Tuning a nanobody against a Micrococcales response regulator

How does a binder cover a greasy patch surrounded by charges? Burying hydrocarbon is usually favourable, but taking water away from a charged group has a cost unless a new partner replaces it. This site, on a response regulator from Micrococcales, poses that problem across its helices and loops.

Target sequence: MRRHALRSAVVIEDDDGIRALISAVLERAGLSVIEAANGHDGIEAVHGSDPEIVTVDIRMPGIDGFETTRRIREISDAVVIVLSARAADADEVESLRAGADVYVQKPFRPRELGALIDERLRERA

Starting nanobody: QVQLQESGGGLVQPGGSLRLSCAASGFTLSNYLMSWVRQAPGEGREWVSTIDLDDDDTYYADSVEGRFTIARDNVKNTLYLLMDSLKSDDTAVYYCARYDSGPSGAVRYYWGQGTQVTVSS

Predicted starting complex, target first:
């Protein structure tokens, strides 16, 4: 009998609807999802679960997605996908410097996000 | 202007079915990420389902997967939610929603007025 390690993801997004949608995309990719509504809870979830994938929204109250990404990169080699609007306070270069692997513009397409996730999971295998 | 008008709600017994409709005007549905969300009395908003932009790729909350079907008719510019095997926990006002990014990158919703679904024995 072959056992599979449970692969996990953390979604860090303050909007309830978008957070739930991203979780559904990640679940379709076969990941067990832990949701966080803010950066601090997200960092705790990453530490506690050692996920394969982390999605981080840049625009959040409290610590923003850049700071969240930087702190996550200090404790994890997960694939970090940043969700960003082009009118955000921070420039895309700053997201990369914070340690993000992929940038997804809002509004995003769930199918494209799913394909990105599938590709990155294959690369890690 | 952008308008969304939900209809098709009502009183139904557990195990029953309903079809909700959302007529859209002022924009083309297939150009936007469209969702159904619901709000039960005294509760926050709960995401129910989303349909992708130009595709019929669909996503569902765990609580409704296998029972609800989201669909879009691009000729009629109308979004649907086909609800089967209804349970008392499905009682809520159901809203059709269009997601946008707002001017500062904040999430922005366009909402309809909602349609009441009541599942009661």
């Amino acid at each position: 009998m072959r056992r599979h390690a449970l692969r996990s993801a953390v979604v860090i997004e303050d909007d309830d609807g978008i957070r739930a949608l991203i979780s559904a995309v990640l679940e379709r990719a076969g990941l067990s999802v832990i949701e966080a509504a803010n950066g601090h809870d997200g960092i705790e979830a990453v530490h506690g679960s050692d996920p394969e994938i982390v999605t981080v929204d840049i625009r959040m109250p409290g610590i923003d997605g850049f700071e969240t990404t930087r702190r996550i990169r200090e404790i994890s080699d997960a694939v970090v996908i940043v969700l960003s609007a082009r009118a955000a306070d921070a420039d895309e270069v700053e997201s990369l410097r914070a340690g993000a692997d992929v940038y997804v513009q809002k509004p995003f397409r769930p199918r494209e996000l799913g394909a990105l996730i599938d590709e990155r999971l294959r690369e890690r295998a | 202007q952008v308008q969304l008008q939900e209809s098709g709600g009502g009183l139904v017994q557990p195990g029953g079915s309903l079809r909700l409709s959302c007529a859209a005007s002022g924009f083309t549905l297939s150009n936007y990420l469209m969702s159904w969300v619901r709000q039960a009395p005294g509760e926050g908003r709960e995401w129910v389902s989303t349909i992708d932009l130009d595709d019929d790729d669909t996503y569902y909350a765990d609580s409704v997967e296998g029972r609800f079907t989201i669909a879009r008719d691009n000729v009629k510019n109308t979004l649907y939610l086909l609800m089967d095997s209804l349970k008392s926990d499905d009682t809520a006002v159901y809203y059709c929603a269009r997601y946008d990014s707002g001017p500062s990158g904040a999430v922005r919703y366009y909402w309809g007025q909602g349609t009441q679904v009541t599942v009661s024995s």

Every binding verdict here rests on the assessment of a predicted structure, so both structures and outcomes are computed, not measured. Numbering runs sequentially along each chain and follows no antibody scheme. Residues belong to the nanobody unless marked as the target's. Each design is compared with the working design, the best so far.

1. What's the verdict on S101W+S104D? Favourable: predicted binding improves. In CDR3, Ser101 only grazes target Ala85, Lys106 and Pro107, whereas tryptophan packs against them and reaches target Ile18. Position 104 keeps its backbone hydrogen bond to target Arg59, and Asp54 gains a salt bridge to target Arg109. The large ring plausibly fills empty space, though neither swap is tested alone. Both carry forward.

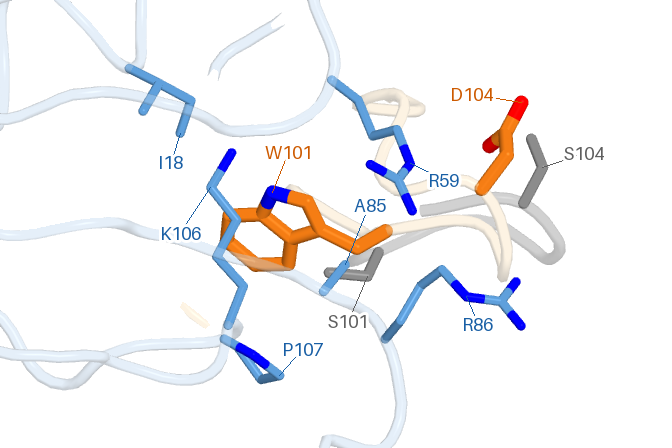
S101W+S104D with target Ile18, Arg59, Ala85, Lys106 and Pro107; old side chains are gray, new ones orange and target residues blue. Only one of the repeated predictions is pictured each time, with dashes for its possible hydrogen bonds; some don't hold up in repeat predictions, and the text doesn't count them.

2. Judge D55G+Y109K: does binding drop? No, it is predicted to hold about steady. Tyr109 packs against and hydrogen-bonds to target Asp15, and lysine substitutes a salt bridge, perhaps an even trade. In CDR2, Asp55 only brushes target Arg109 and Arg111 at this stage, so glycine gives up little contact. Neither swap is kept.

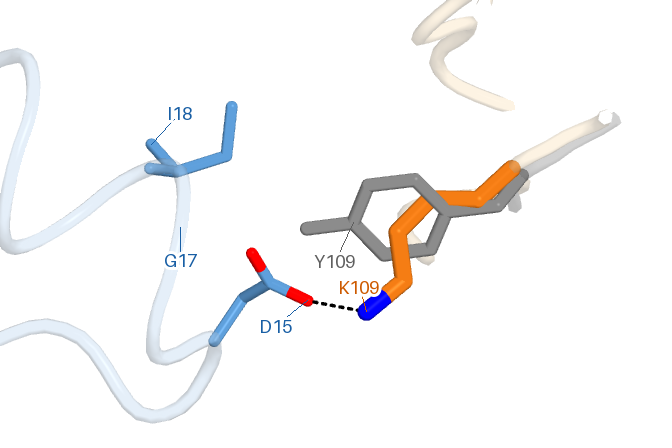
Y109K beside target Asp15, Gly17 and Ile18.

3. How, does D54L+Y109T change binding? It boosts predicted binding. Leu54 replaces a salt bridge to target Arg109 with packing, which arginine's long hydrocarbon stem allows. Thr109 nearly lets go of target Asp15, while Tyr59 gains a hydrogen bond to target Arg28. These mixed changes do not clearly explain the gain. Both swaps join the working design, in which Asp55 now forms salt bridges with target Arg109 and Arg111.

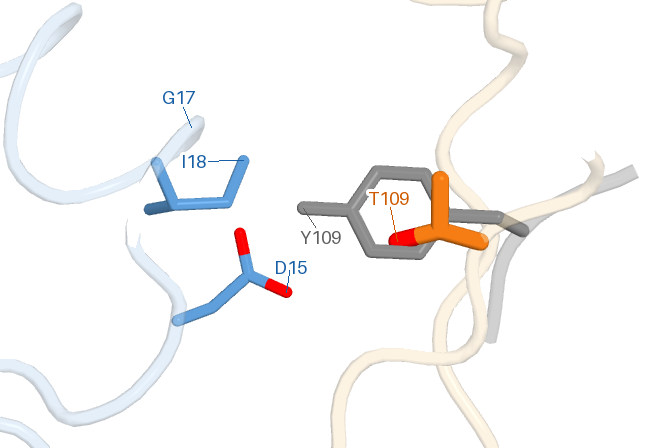
Y109T with target Asp15, Gly17 and Ile18.

4. Is complex formation favoured or disfavoured by D55E+G105S? Strongly disfavoured, in the model. Glu55 keeps the negative charge but loses the bridges to target Arg109 and Arg111, suggesting that length matters too. In CDR3, Ser105 adds a hydrogen bond to target Arg59 and packing against target Ala85, both of which glycine only skims. New contacts need not mean a better design.

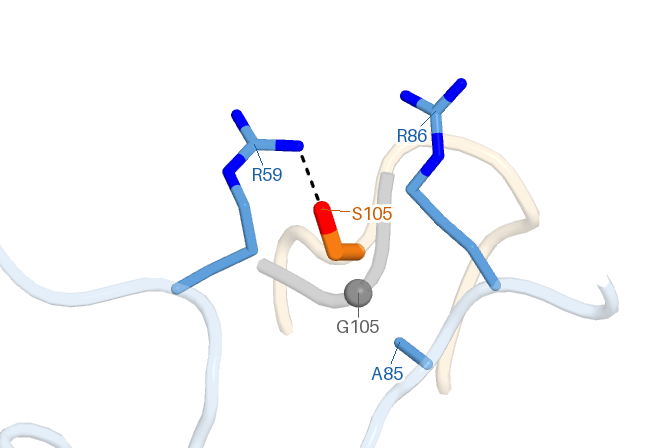
G105S near target Arg59, Ala85 and Arg86.

5. Would ordering D52G+T58S+G105P give you a better binder? No, a worse one is predicted. Gly52 has no side chain to continue the CDR2 salt bridge to target Arg109, and Pro105 loses glycine's light contacts. Ser58 retains the hydrogen bond to target Arg28, which uses its backbone. The missing charge or proline's rigidity could be responsible.

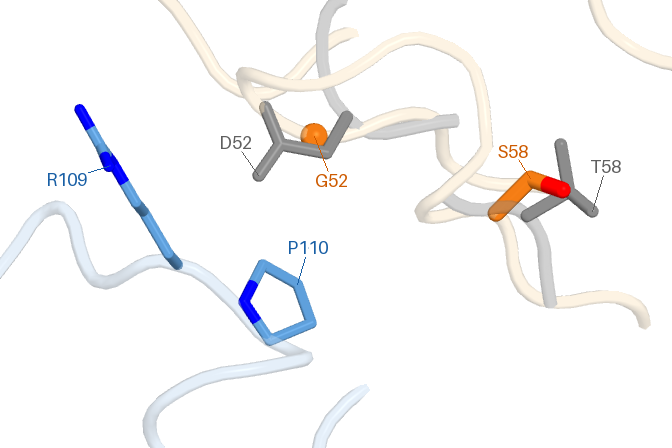
D52G+T58S with target Arg109 and Pro110.

6. Is binding lower or higher after T58I+Y99W? Much lower, by prediction. Ile58 keeps the backbone bond to target Arg28, and Trp99 in CDR3 lies against target Gly17 and Ile18 just as tyrosine does. Asp52 slips off target Pro110, but the contacts do not explain so large a fall.

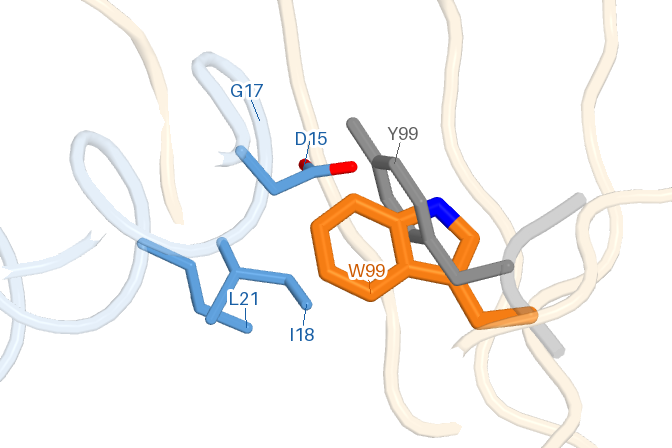
Y99W among target Asp15, Gly17, Ile18 and Leu21.

7. What's the verdict on G105K+V107I+T109F? Unfavourable, with far weaker predicted binding. Val107 rests against target Asp15 and Ile18; the larger isoleucine loses that packing, and Phe109 takes it up instead. Lys105 finds only faint contact with target Ala85 and Ala87. The combined bulk may unseat CDR3, although no single swap can be blamed.

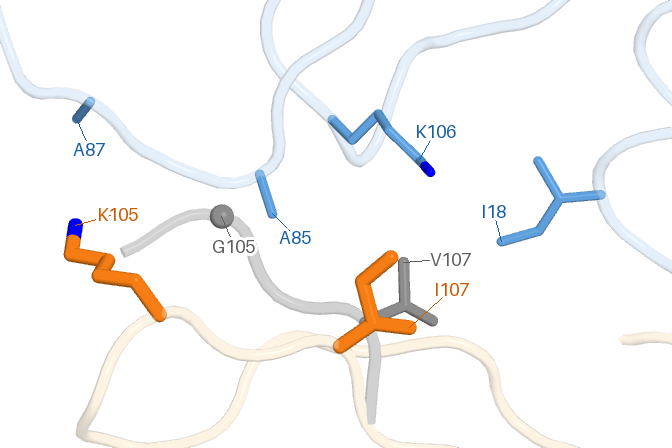
G105K+V107I with target Ile18, Ala85, Ala87 and Lys106, the old binder overlaid on the new pose.

8. Judge D55M+G102S: does binding drop? Yes, modelled binding drops sharply. Uncharged methionine cannot reproduce the salt bridges from Asp55 to target Arg109 and Arg111, and nearby Asp57 loses its own bridge to target Arg28. Ser102 makes no lasting contact where glycine grazes target Ala85. Lost charge pairing is the likeliest reading.

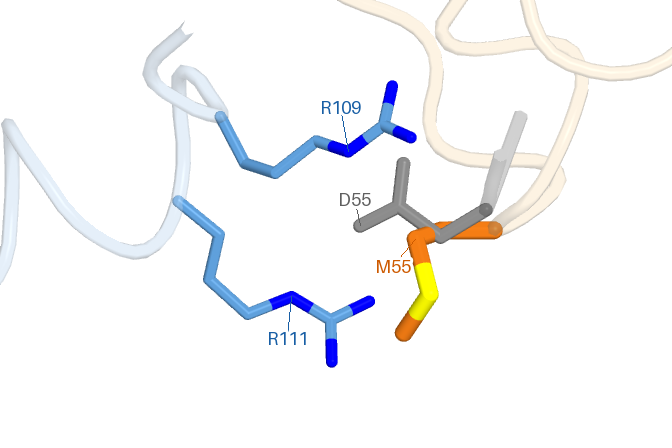
D55M beside target Arg109 and Arg111.

9. How does D52E+G102L change binding? It severely erodes predicted binding. Asp52 bridges to target Arg109 and leans on target Pro110, while Glu52 merely lies against that arginine. Leu102 finds no stable partner. The bridges from Asp55 to target Arg111 and from Asp57 to target Arg28 also go, as though a longer acid disturbs the surrounding CDR2 network.

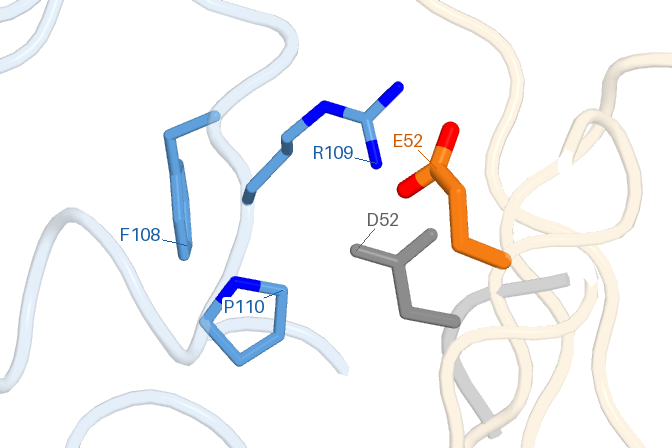
D52E with target Phe108, Arg109 and Pro110.

10. Is complex formation favoured or disfavoured by T50S+L54Y? Heavily disfavoured, as computed. Thr50 in CDR2 packs against target Leu21, and serine, a methyl group smaller, hardly reaches it. Tyr54 meets target Arg109 as leucine does, but Tyr59 loses its hydrogen bond to target Arg28. Either the missing methyl or the added ring may spoil the fit.

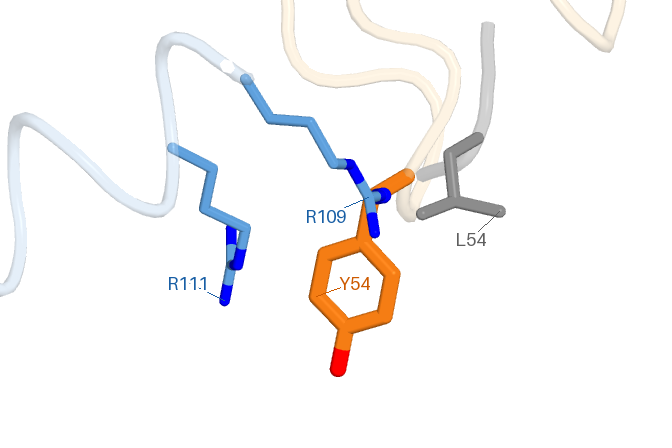
L54Y near target Arg109 and Arg111, the old binder overlaid on the new pose.

11. Would ordering L33M+Y59L give you a better binder? No, expect a far worse one. Tyr59 in CDR2 spans target Leu21, Ala24, Val25, Arg28 and Pro110. Leucine reaches only the arginine and proline, and its side chain cannot hydrogen-bond. Met33 in CDR1 preserves the contact with target Pro110, so losing the broad ring seems the more probable cause.

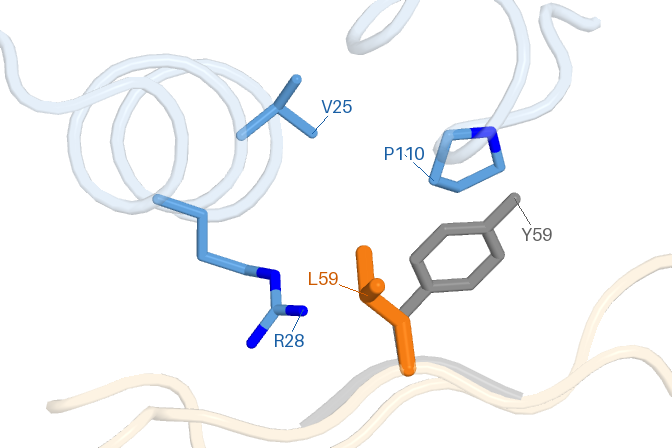
Y59L with target Val25, Arg28 and Pro110, the old binder overlaid on the new pose.

12. Is binding lower or higher after T50A+D57Q+Y59F? Far lower, in the prediction. Phe59 keeps the ring's packing but loses the hydrogen bond to target Arg28. Gln57 exchanges salt bridges with target Arg28 and Arg111 for a hydrogen bond to the latter's backbone. Ala50, like serine before it, scarcely meets target Leu21. Each modest swap removes something, and the losses may add up.

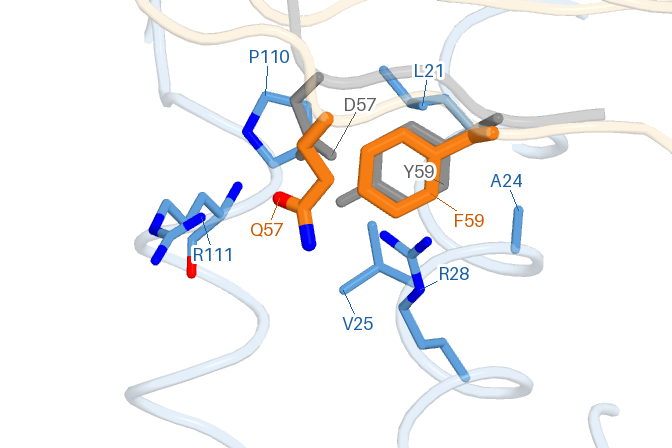
D57Q+Y59F with target Leu21, Ala24, Val25, Arg28, Pro110 and Arg111.

13. What's the verdict on D52E+G105T? Unfavourable: computed binding is much weaker. Glu52 again touches target Arg109 without aspartate's salt bridge, and both Asp57 and Thr58 lose their bonds to target Arg28. Thr105 holds no steady contact. Seeing glutamate fare badly with a different companion swap strengthens the inference that position 52 suits the shorter acid.

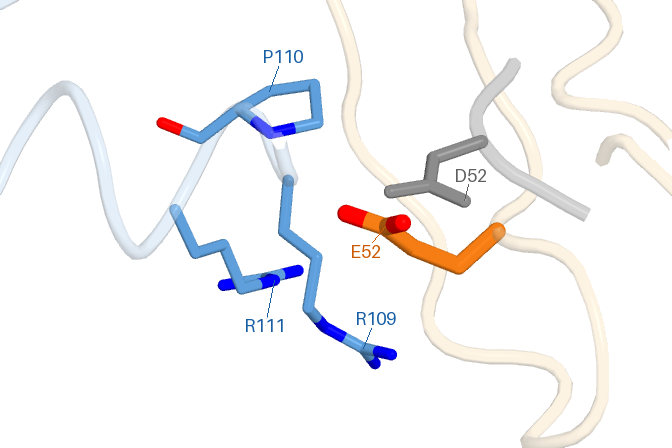
D52E near target Arg109, Pro110 and Arg111.

14. Judge Y99I+R108F+T109Y: does binding drop? No, predicted binding climbs. Ile99 gives up target Gly17 but stays against target Ile18, pairing hydrocarbon with hydrocarbon. Tyr109 restores the hydrogen bond and packing with target Asp15, and framework Trp47 regains target Leu21. Position 108 has no stable target contact before or after. The restored contacts may help, but an earlier design improves while losing them, so credit stays with the whole set. All three swaps enter the working design.

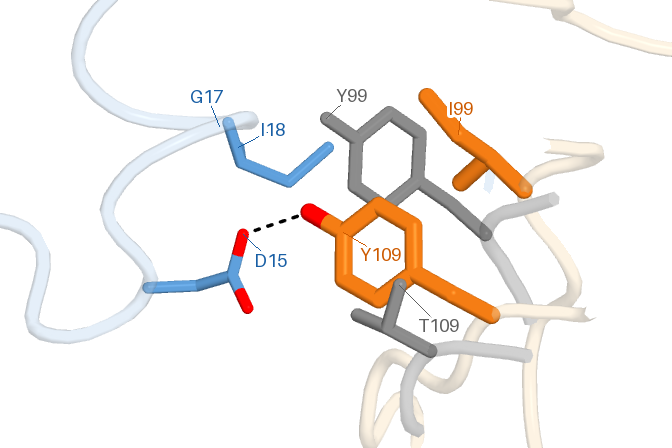
Y99I+T109Y with target Asp15, Gly17 and Ile18.

15. How does L33V+L54Q+D55Q change binding? It greatly erodes modelled binding. The shorter Val33 no longer reaches target Pro110. Gln54 keeps the packing against target Arg109 and adds a hydrogen bond, while Gln55 lies against target Arg109 and Arg111 without aspartate's salt bridges. Neutral polar contacts apparently do not repay the lost charge and packing.

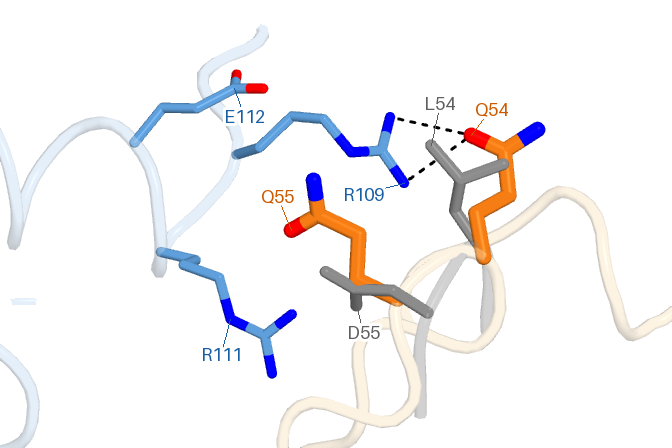
L54Q+D55Q beside target Arg109, Arg111 and Glu112.

16. Is complex formation favoured or disfavoured by D104Q+V107Y? Disfavoured, by prediction. Gln104 makes a backbone hydrogen bond to target Arg59, which Asp104 now only brushes. Tyr107 keeps valine's partners and adds hydrogen bonds to target Glu13 and Lys106. These gains do not explain the decline, though stripping water from charged groups could be a hidden cost.

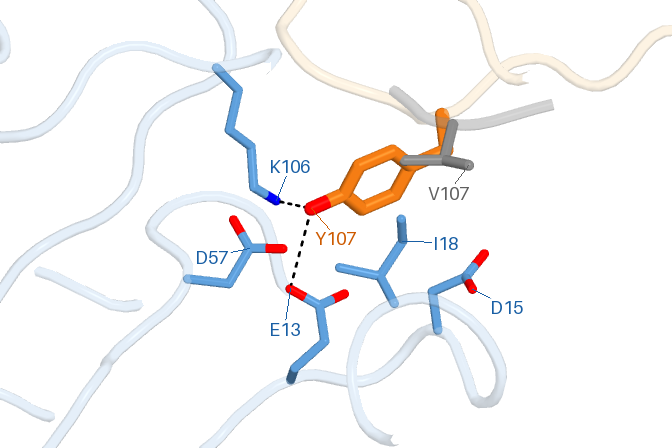
V107Y with target Glu13, Asp15, Ile18 and Lys106.

The best overall is design 14, predicted to bind far better than the start, with a confidently modelled interface. It carries D54L+Y99I+S101W+S104D+R108F, with position 109 back at tyrosine.

Final nanobody: QVQLQESGGGLVQPGGSLRLSCAASGFTLSNYLMSWVRQAPGEGREWVSTIDLLDDDTYYADSVEGRFTIARDNVKNTLYLLMDSLKSDDTAVYYCARIDWGPDGAVFYYWGQGTQVTVSS

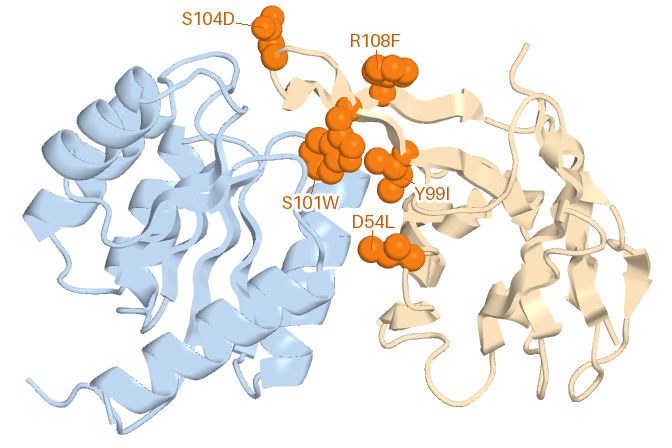
The whole final complex, with the target pale blue, the binder pale orange and side chains that differ from the start as orange spheres.

So what does this target want? The predictions favour short acids in CDR2: Asp52, Asp55 and Asp57, facing the cluster of target Arg28, Arg109 and Arg111. Position 54 need not add another charge, since leucine serves there. Over the target's nonpolar patch around Leu21, Ala24 and Pro110, they favour Tyr59 with both ring and hydroxyl, supported by Leu33, Trp47 and Thr50.

In CDR3, they favour a large ring at 101 against target Ile18, Lys106, Pro107 and Phe108, with compact Ile99 and Val107 also meeting target Ile18. Position 109, opposite target Asp15, appears more tolerant, with tyrosine in the best design.

Because swaps come in groups, the warnings are inferences. Avoid lengthening or neutralising the aspartates once they form their network of bridges, trimming positions 33, 50 or 59, enlarging Val107, or replacing Gly102 and Gly105. Every design that does so is predicted to bind more weakly, even when it adds contacts.